Student: The target is Vgr related protein: MELIKLIKMLFTPIKDVNELNLIGMKHFPFKGYKYMMWCGNIIYRGNETPIISEESLTHETIHLMQAKVKGSWIKYYWSYFIQWMKGNPIIHPASSAYYTIPYEMEAYANQHNKEYIDNYHGQFLHCYVIKDRKKTYKLKGGTPRTWKVYLKTIKLEL

The starting nanobody is: AVQLQASGGGFVQPGGSLRLSCAASGFTSRIRIMGWFRQAPGKEREFVSAINLKDGSTYYADSVKGRFTISRDNSKNTVYLQMNSLRAEDTATYYCAASLLSYPTVDLEPQYHYWGQGTQVTVSS

In silico complex, binder last:
């Protein structure tokens, strides 16, 4: 039942980037997670609505804007999956591959910047390219401040 | 960033009226809910009223229903709280607050991301 709802969301139009919705579900997200963003919806488990910080909301809004640039949820999540596979999750722990996804690198690097989403057209995504898997996470063409924030974030997660 | 400026407080006799204003500035396009909380001396801050800026839905605490009316400017940058039939127990500092999300409920302080400085309302004979 709930899985069918999640699948149907893939075919919904991408709405205004400022229109994230809260949806409570019984079986999602999987335990260990307080909430997840799926197709422009913040999905939380059970009846207890999570308190979501502005930083976390900015992170999820960046993903919505990335999807807006791609044009559909299916195109966005397919490209997301391909990026994840380039991190080699079978050979490396799946969580480590997660932090090499350019979409996630952009979100983590800029979630502190409340104004990052203003005038977003995908213009900086190309700065978040991983050229070398051997512990070198460098932003191609990125700004020093953005790169410093990303390195600090991923260091705390690894 | 969003800044909220509350105004319109003052001294009024019981049964009187006041209108509070809350003006939002900065990146206001992201605001989903604007609301009012109040705090009397020695008491916890409590919910008063809120309005959903997208669909216009209004919400009131039971203690103010029928006496207070929340509304918005057509520009959507300012909300008003019309307070009629004021009582001594309405004496408090009134705070404007804004949320970036449309939560299922609107009456919990942690749901609000931005807060104004507050305006004093004193009801006394």
């Amino acid at each position: 039942m709930e899985l069918i709802k999640l699948i149907k969301m893939l075919f919904t139009p991408i709405k205004d980037v400022n229109e994230l919705n809260l949806i409570g579900m019984k079986h999602f997200p999987f335990k260990g997670y307080k909430y997840m963003m799926w197709c422009g919806n913040i999905i939380y488990r059970g009846n207890e609505t999570p308190i979501i910080s502005e930083e976390s909301l900015t992170h999820e809004t960046i993903h919505l804007m990335q999807a807006k640039v791609k044009g559909s949820w299916i195109k966005y999540y397919w490209s997301y999956f391909i990026q994840w596979m380039k991190g080699n999750p079978i050979i490396h722990p799946a969580s480590s591959a997660y932090y090499t996804i350019p979409y996630e690198m952009e979100a983590y690097a800029n979630q502190h910047n409340k104004e990052y989403i203003d005038n977003y057209h995908g213009q900086f995504l190309h700065c978040y390219v991983i050229k070398d898997r051997k512990k070198t996470y460098k932003l191609k063409g990125g700004t020093p401040r953005t790169w410093k924030v990303y390195l600090k974030t991923i260091k705390l997660e690894l | 960033a969003v800044q909220l400026q509350a105004s319109g407080g003052g001294f009024v006799q019981p049964g009187g009226s006041l209108r509070l204003s809350c003006a939002a500035s900065g990146f206001t396009s992201r605001i989903r809910i604007m609301g009012w909380f109040r705090q009397a001396p020695g008491k916890e801050r409590e919910f008063v009223s809120a309005i959903n800026l997208k669909d216009g839905s209004t919400y009131y605490a039971d203690s103010v229903k029928g006496r207070f009316t929340i509304s918005r400017d057509n520009s959507k940058n300012t909300v008003y709280l019309q307070m009629n039939s004021l009582r001594a127990e309405d004496t408090a500092t009134y705070y404007c607050a804004a949320s970036l999300l449309s939560y299922p409920t609107v009456d919990l302080e942690p749901q609000y991301h931005y807060w104004g400085q507050g305006t004093q309302v004193t009801v006394s004979s």

All structures and binding outcomes here are computed rather than measured.

What does the binder substitution p.Arg32Met, numbered sequentially along the chain, do?

Tutor: Predicted binding is about unchanged, so Arg32 stays. This CDR1 arginine hydrogen-bonds to the backbone of target Asn18 and Leu20. Methionine instead rests against Asn18, which may offset the lost bonds.

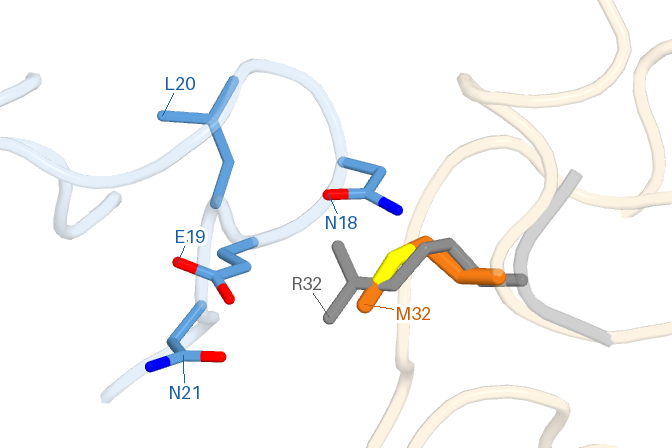
p.Arg32Met, with the old side chain gray, the new one orange, and target Asn18, Glu19, Leu20 and Asn21 blue. Throughout, dashed lines are the polar contacts of just the one model drawn; the description keeps to bonds found in a majority of the models.

Student: What about p.Arg30Gly, also in CDR1?

Tutor: It is predicted to diminish binding. Arginine lies against target Ile117, whereas glycine only grazes target Asn18. Binder Phe27 also loses target Glu115, and a new hydrogen bond from binder Tyr114 to target Lys114 apparently cannot compensate.

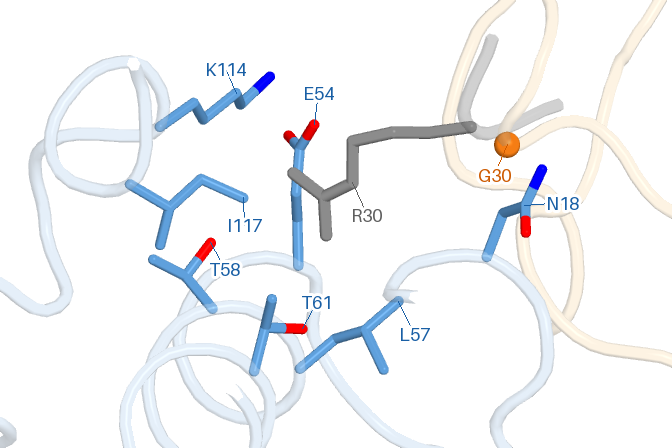
p.Arg30Gly, with target residues including Asn18, Lys114 and Ile117.

Student: And p.Phe27Val, in the same loop?

Tutor: Expected binding holds level, so the start remains the best design so far. Valine gives up the ring's packing against target Glu115 and Asp118, and binder Arg30 loses target Ile117. Perhaps a hydrophobic ring contributes little beside acidic residues.

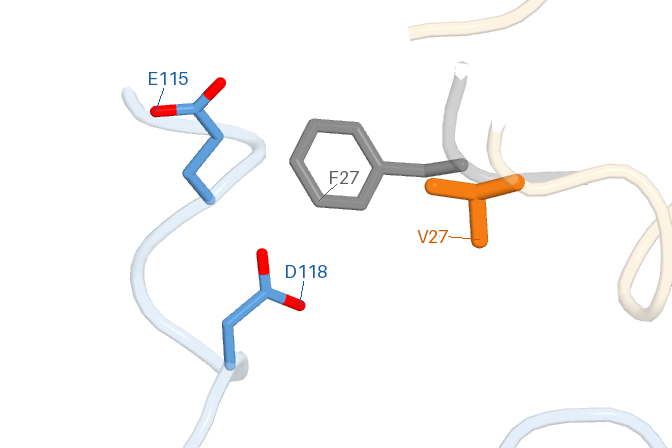
p.Phe27Val beside target Glu115 and Asp118.

Student: How does p.Pro104Gly in CDR3 fare?

Tutor: It is predicted to diminish binding sharply. Proline only brushes target Leu22, Tyr44 and Thr49, and the glycine candidate cannot be placed reliably, so contacts don't explain the loss. Proline's rigid ring may hold the loop in shape.

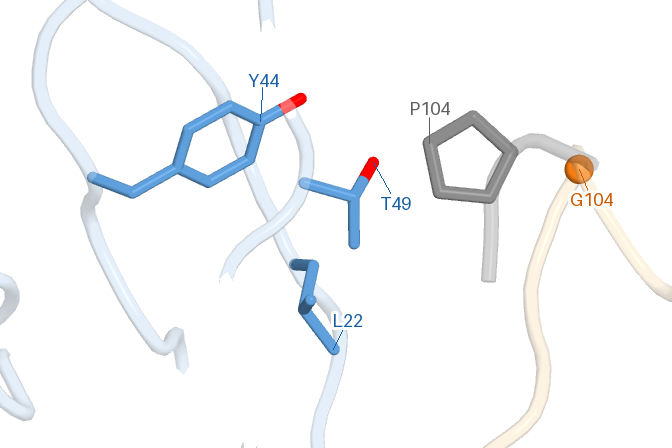
p.Pro104Gly near target Leu22, Tyr44 and Thr49.

Student: What happens with p.Arg30Thr?

Tutor: Predicted binding diminishes, and there is no dependable structure to inspect. Since glycine also falls short, this position may need arginine's length or charge to engage the target around Ile117.

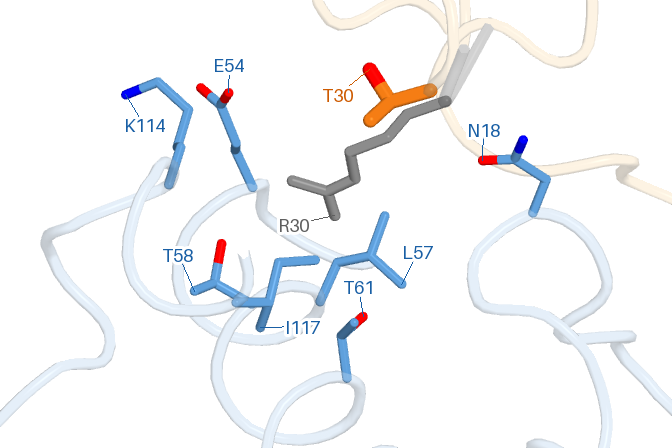
p.Arg30Thr, with target residues including Thr61 and Ile117.

Student: And next door, p.Ser29Thr?

Tutor: Modelled binding is much the same, so Ser29 stays. Serine skims target Asn18, while threonine hydrogen-bonds to it through its own backbone, an interaction that needs no particular side chain.

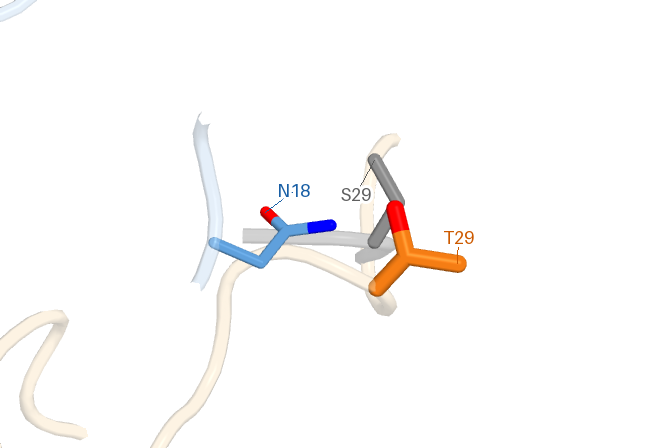
p.Ser29Thr beside target Asn18.

Student: What does p.Tyr103Arg do in CDR3?

Tutor: This substitution is predicted to diminish binding greatly. Tyrosine nestles against target Leu22 and Thr49 and hydrogen-bonds to the backbone of target Ile52. The arginine complex is too uncertain to interpret, but a flexible, charged chain probably replaces that ring poorly.

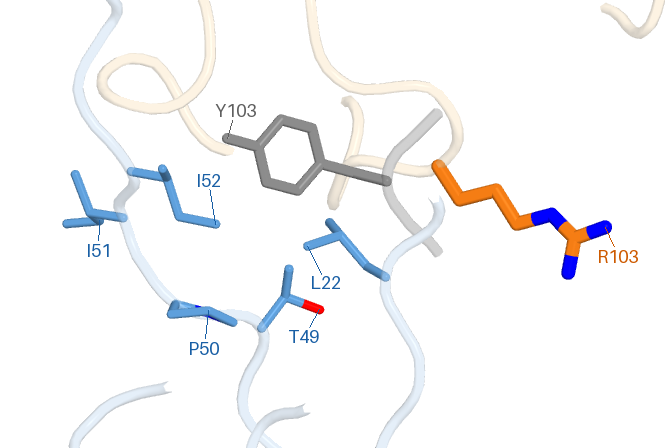
p.Tyr103Arg, with target residues including Leu22, Thr49 and Ile52.

Student: How about p.Leu100Asn, in that loop too?

Tutor: Binding is predicted to diminish steeply. Leucine sits against Glu54 and Leu57 on a target helix. Asparagine yields no trustworthy placement; being similar in size but polar, it likely forfeits hydrophobic packing.

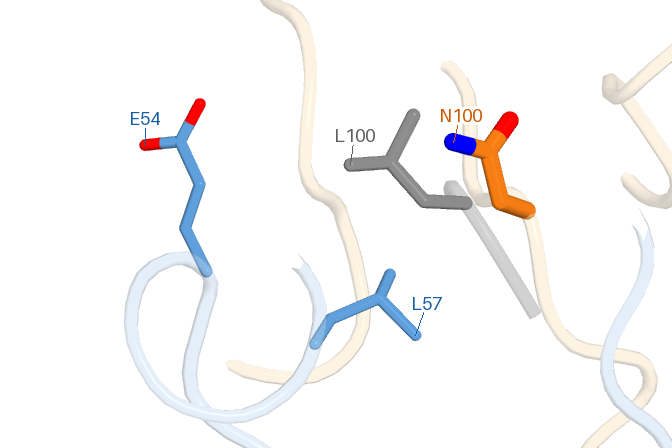
p.Leu100Asn beside target Glu54 and Leu57.

Student: What comes of p.Phe27Arg?

Tutor: It is predicted to boost binding, making this the best design so far. Ring packing gives way to a salt bridge with target Asp118 and a hydrogen bond to the backbone of target Lys114. Positive charge plausibly suits this acidic patch. Binder Arg30 and Arg32 also gain hydrogen bonds to target Thr61 and Asn21, respectively.

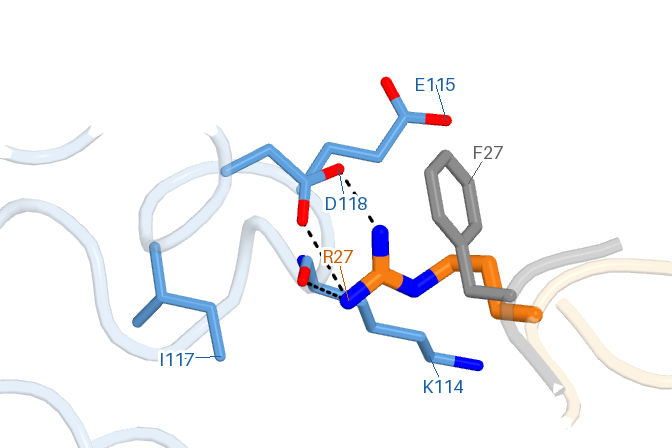
p.Phe27Arg among target Lys114, Glu115, Ile117 and Asp118.

Student: With Arg27 carried forward, what about p.Arg32Lys?

Tutor: Predicted binding hardly moves, and Arg32 is retained. Lysine keeps the hydrogen bond to target Asn18's backbone but drops those to Leu20 and Asn21, suggesting they are dispensable.

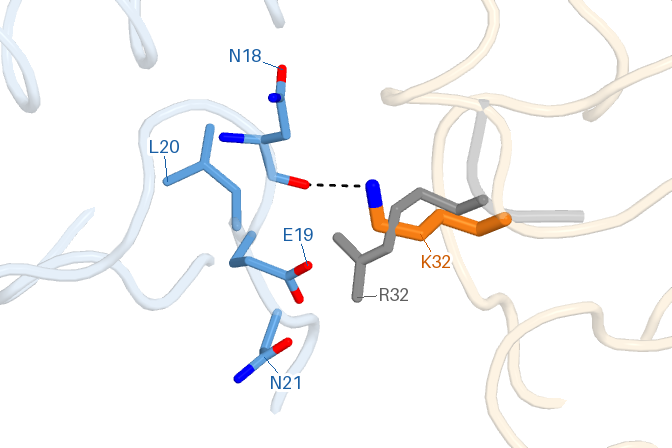
p.Arg32Lys beside target Asn18 through Asn21.

Student: And p.Arg32Tyr?

Tutor: That candidate is predicted to diminish binding. Tyrosine leans on target Asn18 without any of arginine's hydrogen bonds. Methionine lacks them too yet is tolerated, so the bulky, rigid ring may be the problem.

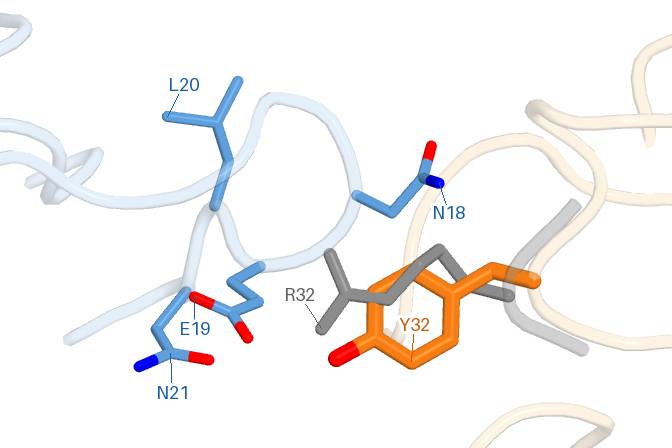
p.Arg32Tyr beside target Asn18 through Asn21.

Student: How does p.Gln111Tyr in CDR3 compare?

Tutor: It boosts predicted binding and joins Arg27 in the best design so far. Glutamine scarcely reaches target Ile51, whereas tyrosine lies against both Thr49 and Ile51, probably giving this target loop a broader nonpolar surface to meet. Binder Tyr103 also gains a hydrogen bond to the backbone of target Pro50.

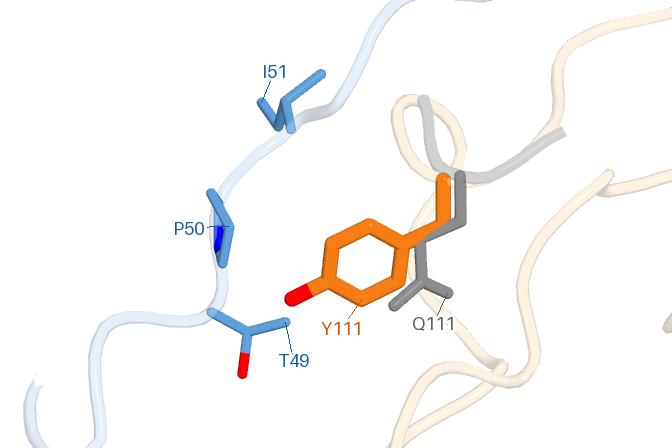
p.Gln111Tyr beside target Thr49, Pro50 and Ile51.

Student: What about p.Arg27Met on that design?

Tutor: Binding is expected to diminish, so Arg27 stays. Methionine touches target Asp118 but loses the salt bridge and the contacts with target Lys114, which supports a role for charge here. Binder Tyr103's bond to target Pro50 also disappears, although binder Arg32 gains packing against target Glu19.

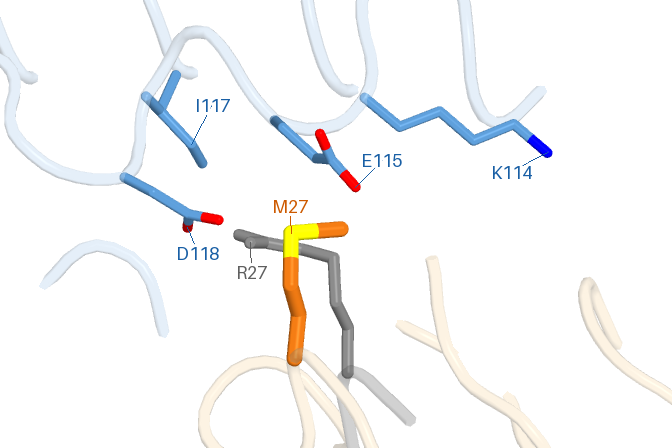
p.Arg27Met among target Lys114, Glu115, Ile117 and Asp118.

Student: And p.Ser102Val in CDR3?

Tutor: It is predicted to boost binding and is carried forward. Both side chains merely graze target Leu22. Elsewhere, binder Arg32 gains packing against target Asn18 and Glu19, while binder Tyr103 loses its bond to target Pro50 and binder Tyr111 its packing against target Thr49. These mixed changes don't explain the gain; branched valine might stiffen the loop.

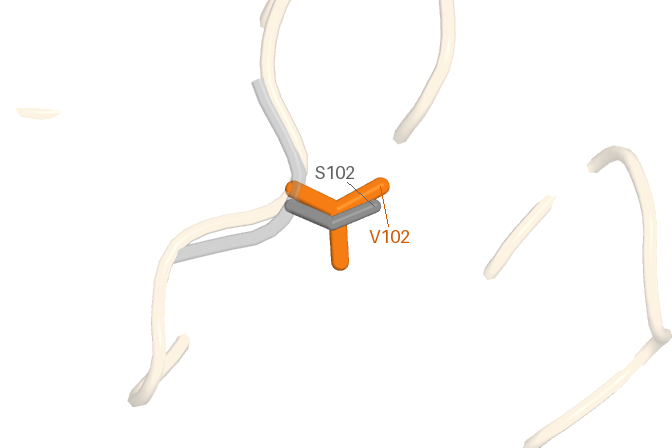
p.Ser102Val, with no target residue close enough to be drawn.

Student: What does p.His113Trp do?

Tutor: It is predicted to diminish binding severely, so His113 stays in CDR3. Both residues hydrogen-bond to target Ile52's backbone and press against target Ser53 and Glu54. Tryptophan adds packing with target Ile52 and Leu57, and binder Leu101 gains target Leu22, but binder Leu100 loses target Glu54. Despite the added contacts, the larger ring may disturb the neighbouring fit.

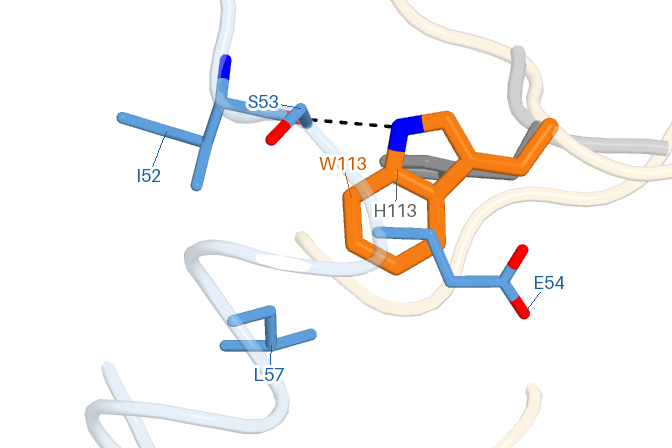
p.His113Trp beside target Ile52, Ser53, Glu54 and Leu57.

Student: Which candidate ranks highest overall?

Tutor: The one carrying p.Phe27Arg/p.Ser102Val/p.Gln111Tyr, a combination predicted to boost binding greatly over the start, with a confidently modelled interface: AVQLQASGGGFVQPGGSLRLSCAASGRTSRIRIMGWFRQAPGKEREFVSAINLKDGSTYYADSVKGRFTISRDNSKNTVYLQMNSLRAEDTATYYCAASLLVYPTVDLEPYYHYWGQGTQVTVSS

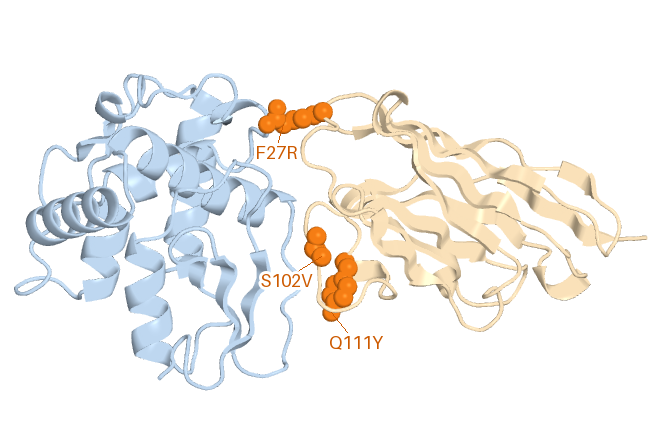
The final complex, with the target pale blue, the binder pale orange and the substituted side chains as orange spheres.

Student: So what does this target want from a binder?

Tutor: The predictions favor a hydrophobic and aromatic CDR3 against target Leu22 and the stretch from Thr49 to Leu57. That means keeping binder Leu100, Tyr103, Pro104 and His113, with valine at 102 and tyrosine at 111. In CDR1, they favor arginine at 27 to pair with target Asp118, arginine at 30, and a long, flexible side chain at 32. Binder Leu101, Pro110 and Tyr114 also make contacts, and binder Lys54 forms a salt bridge with target Glu19, but no candidate tests them.

The predictions argue against shortening binder Arg30, or placing methionine at 27, tyrosine at 32, asparagine at 100, arginine at 103, glycine at 104 or tryptophan at 113.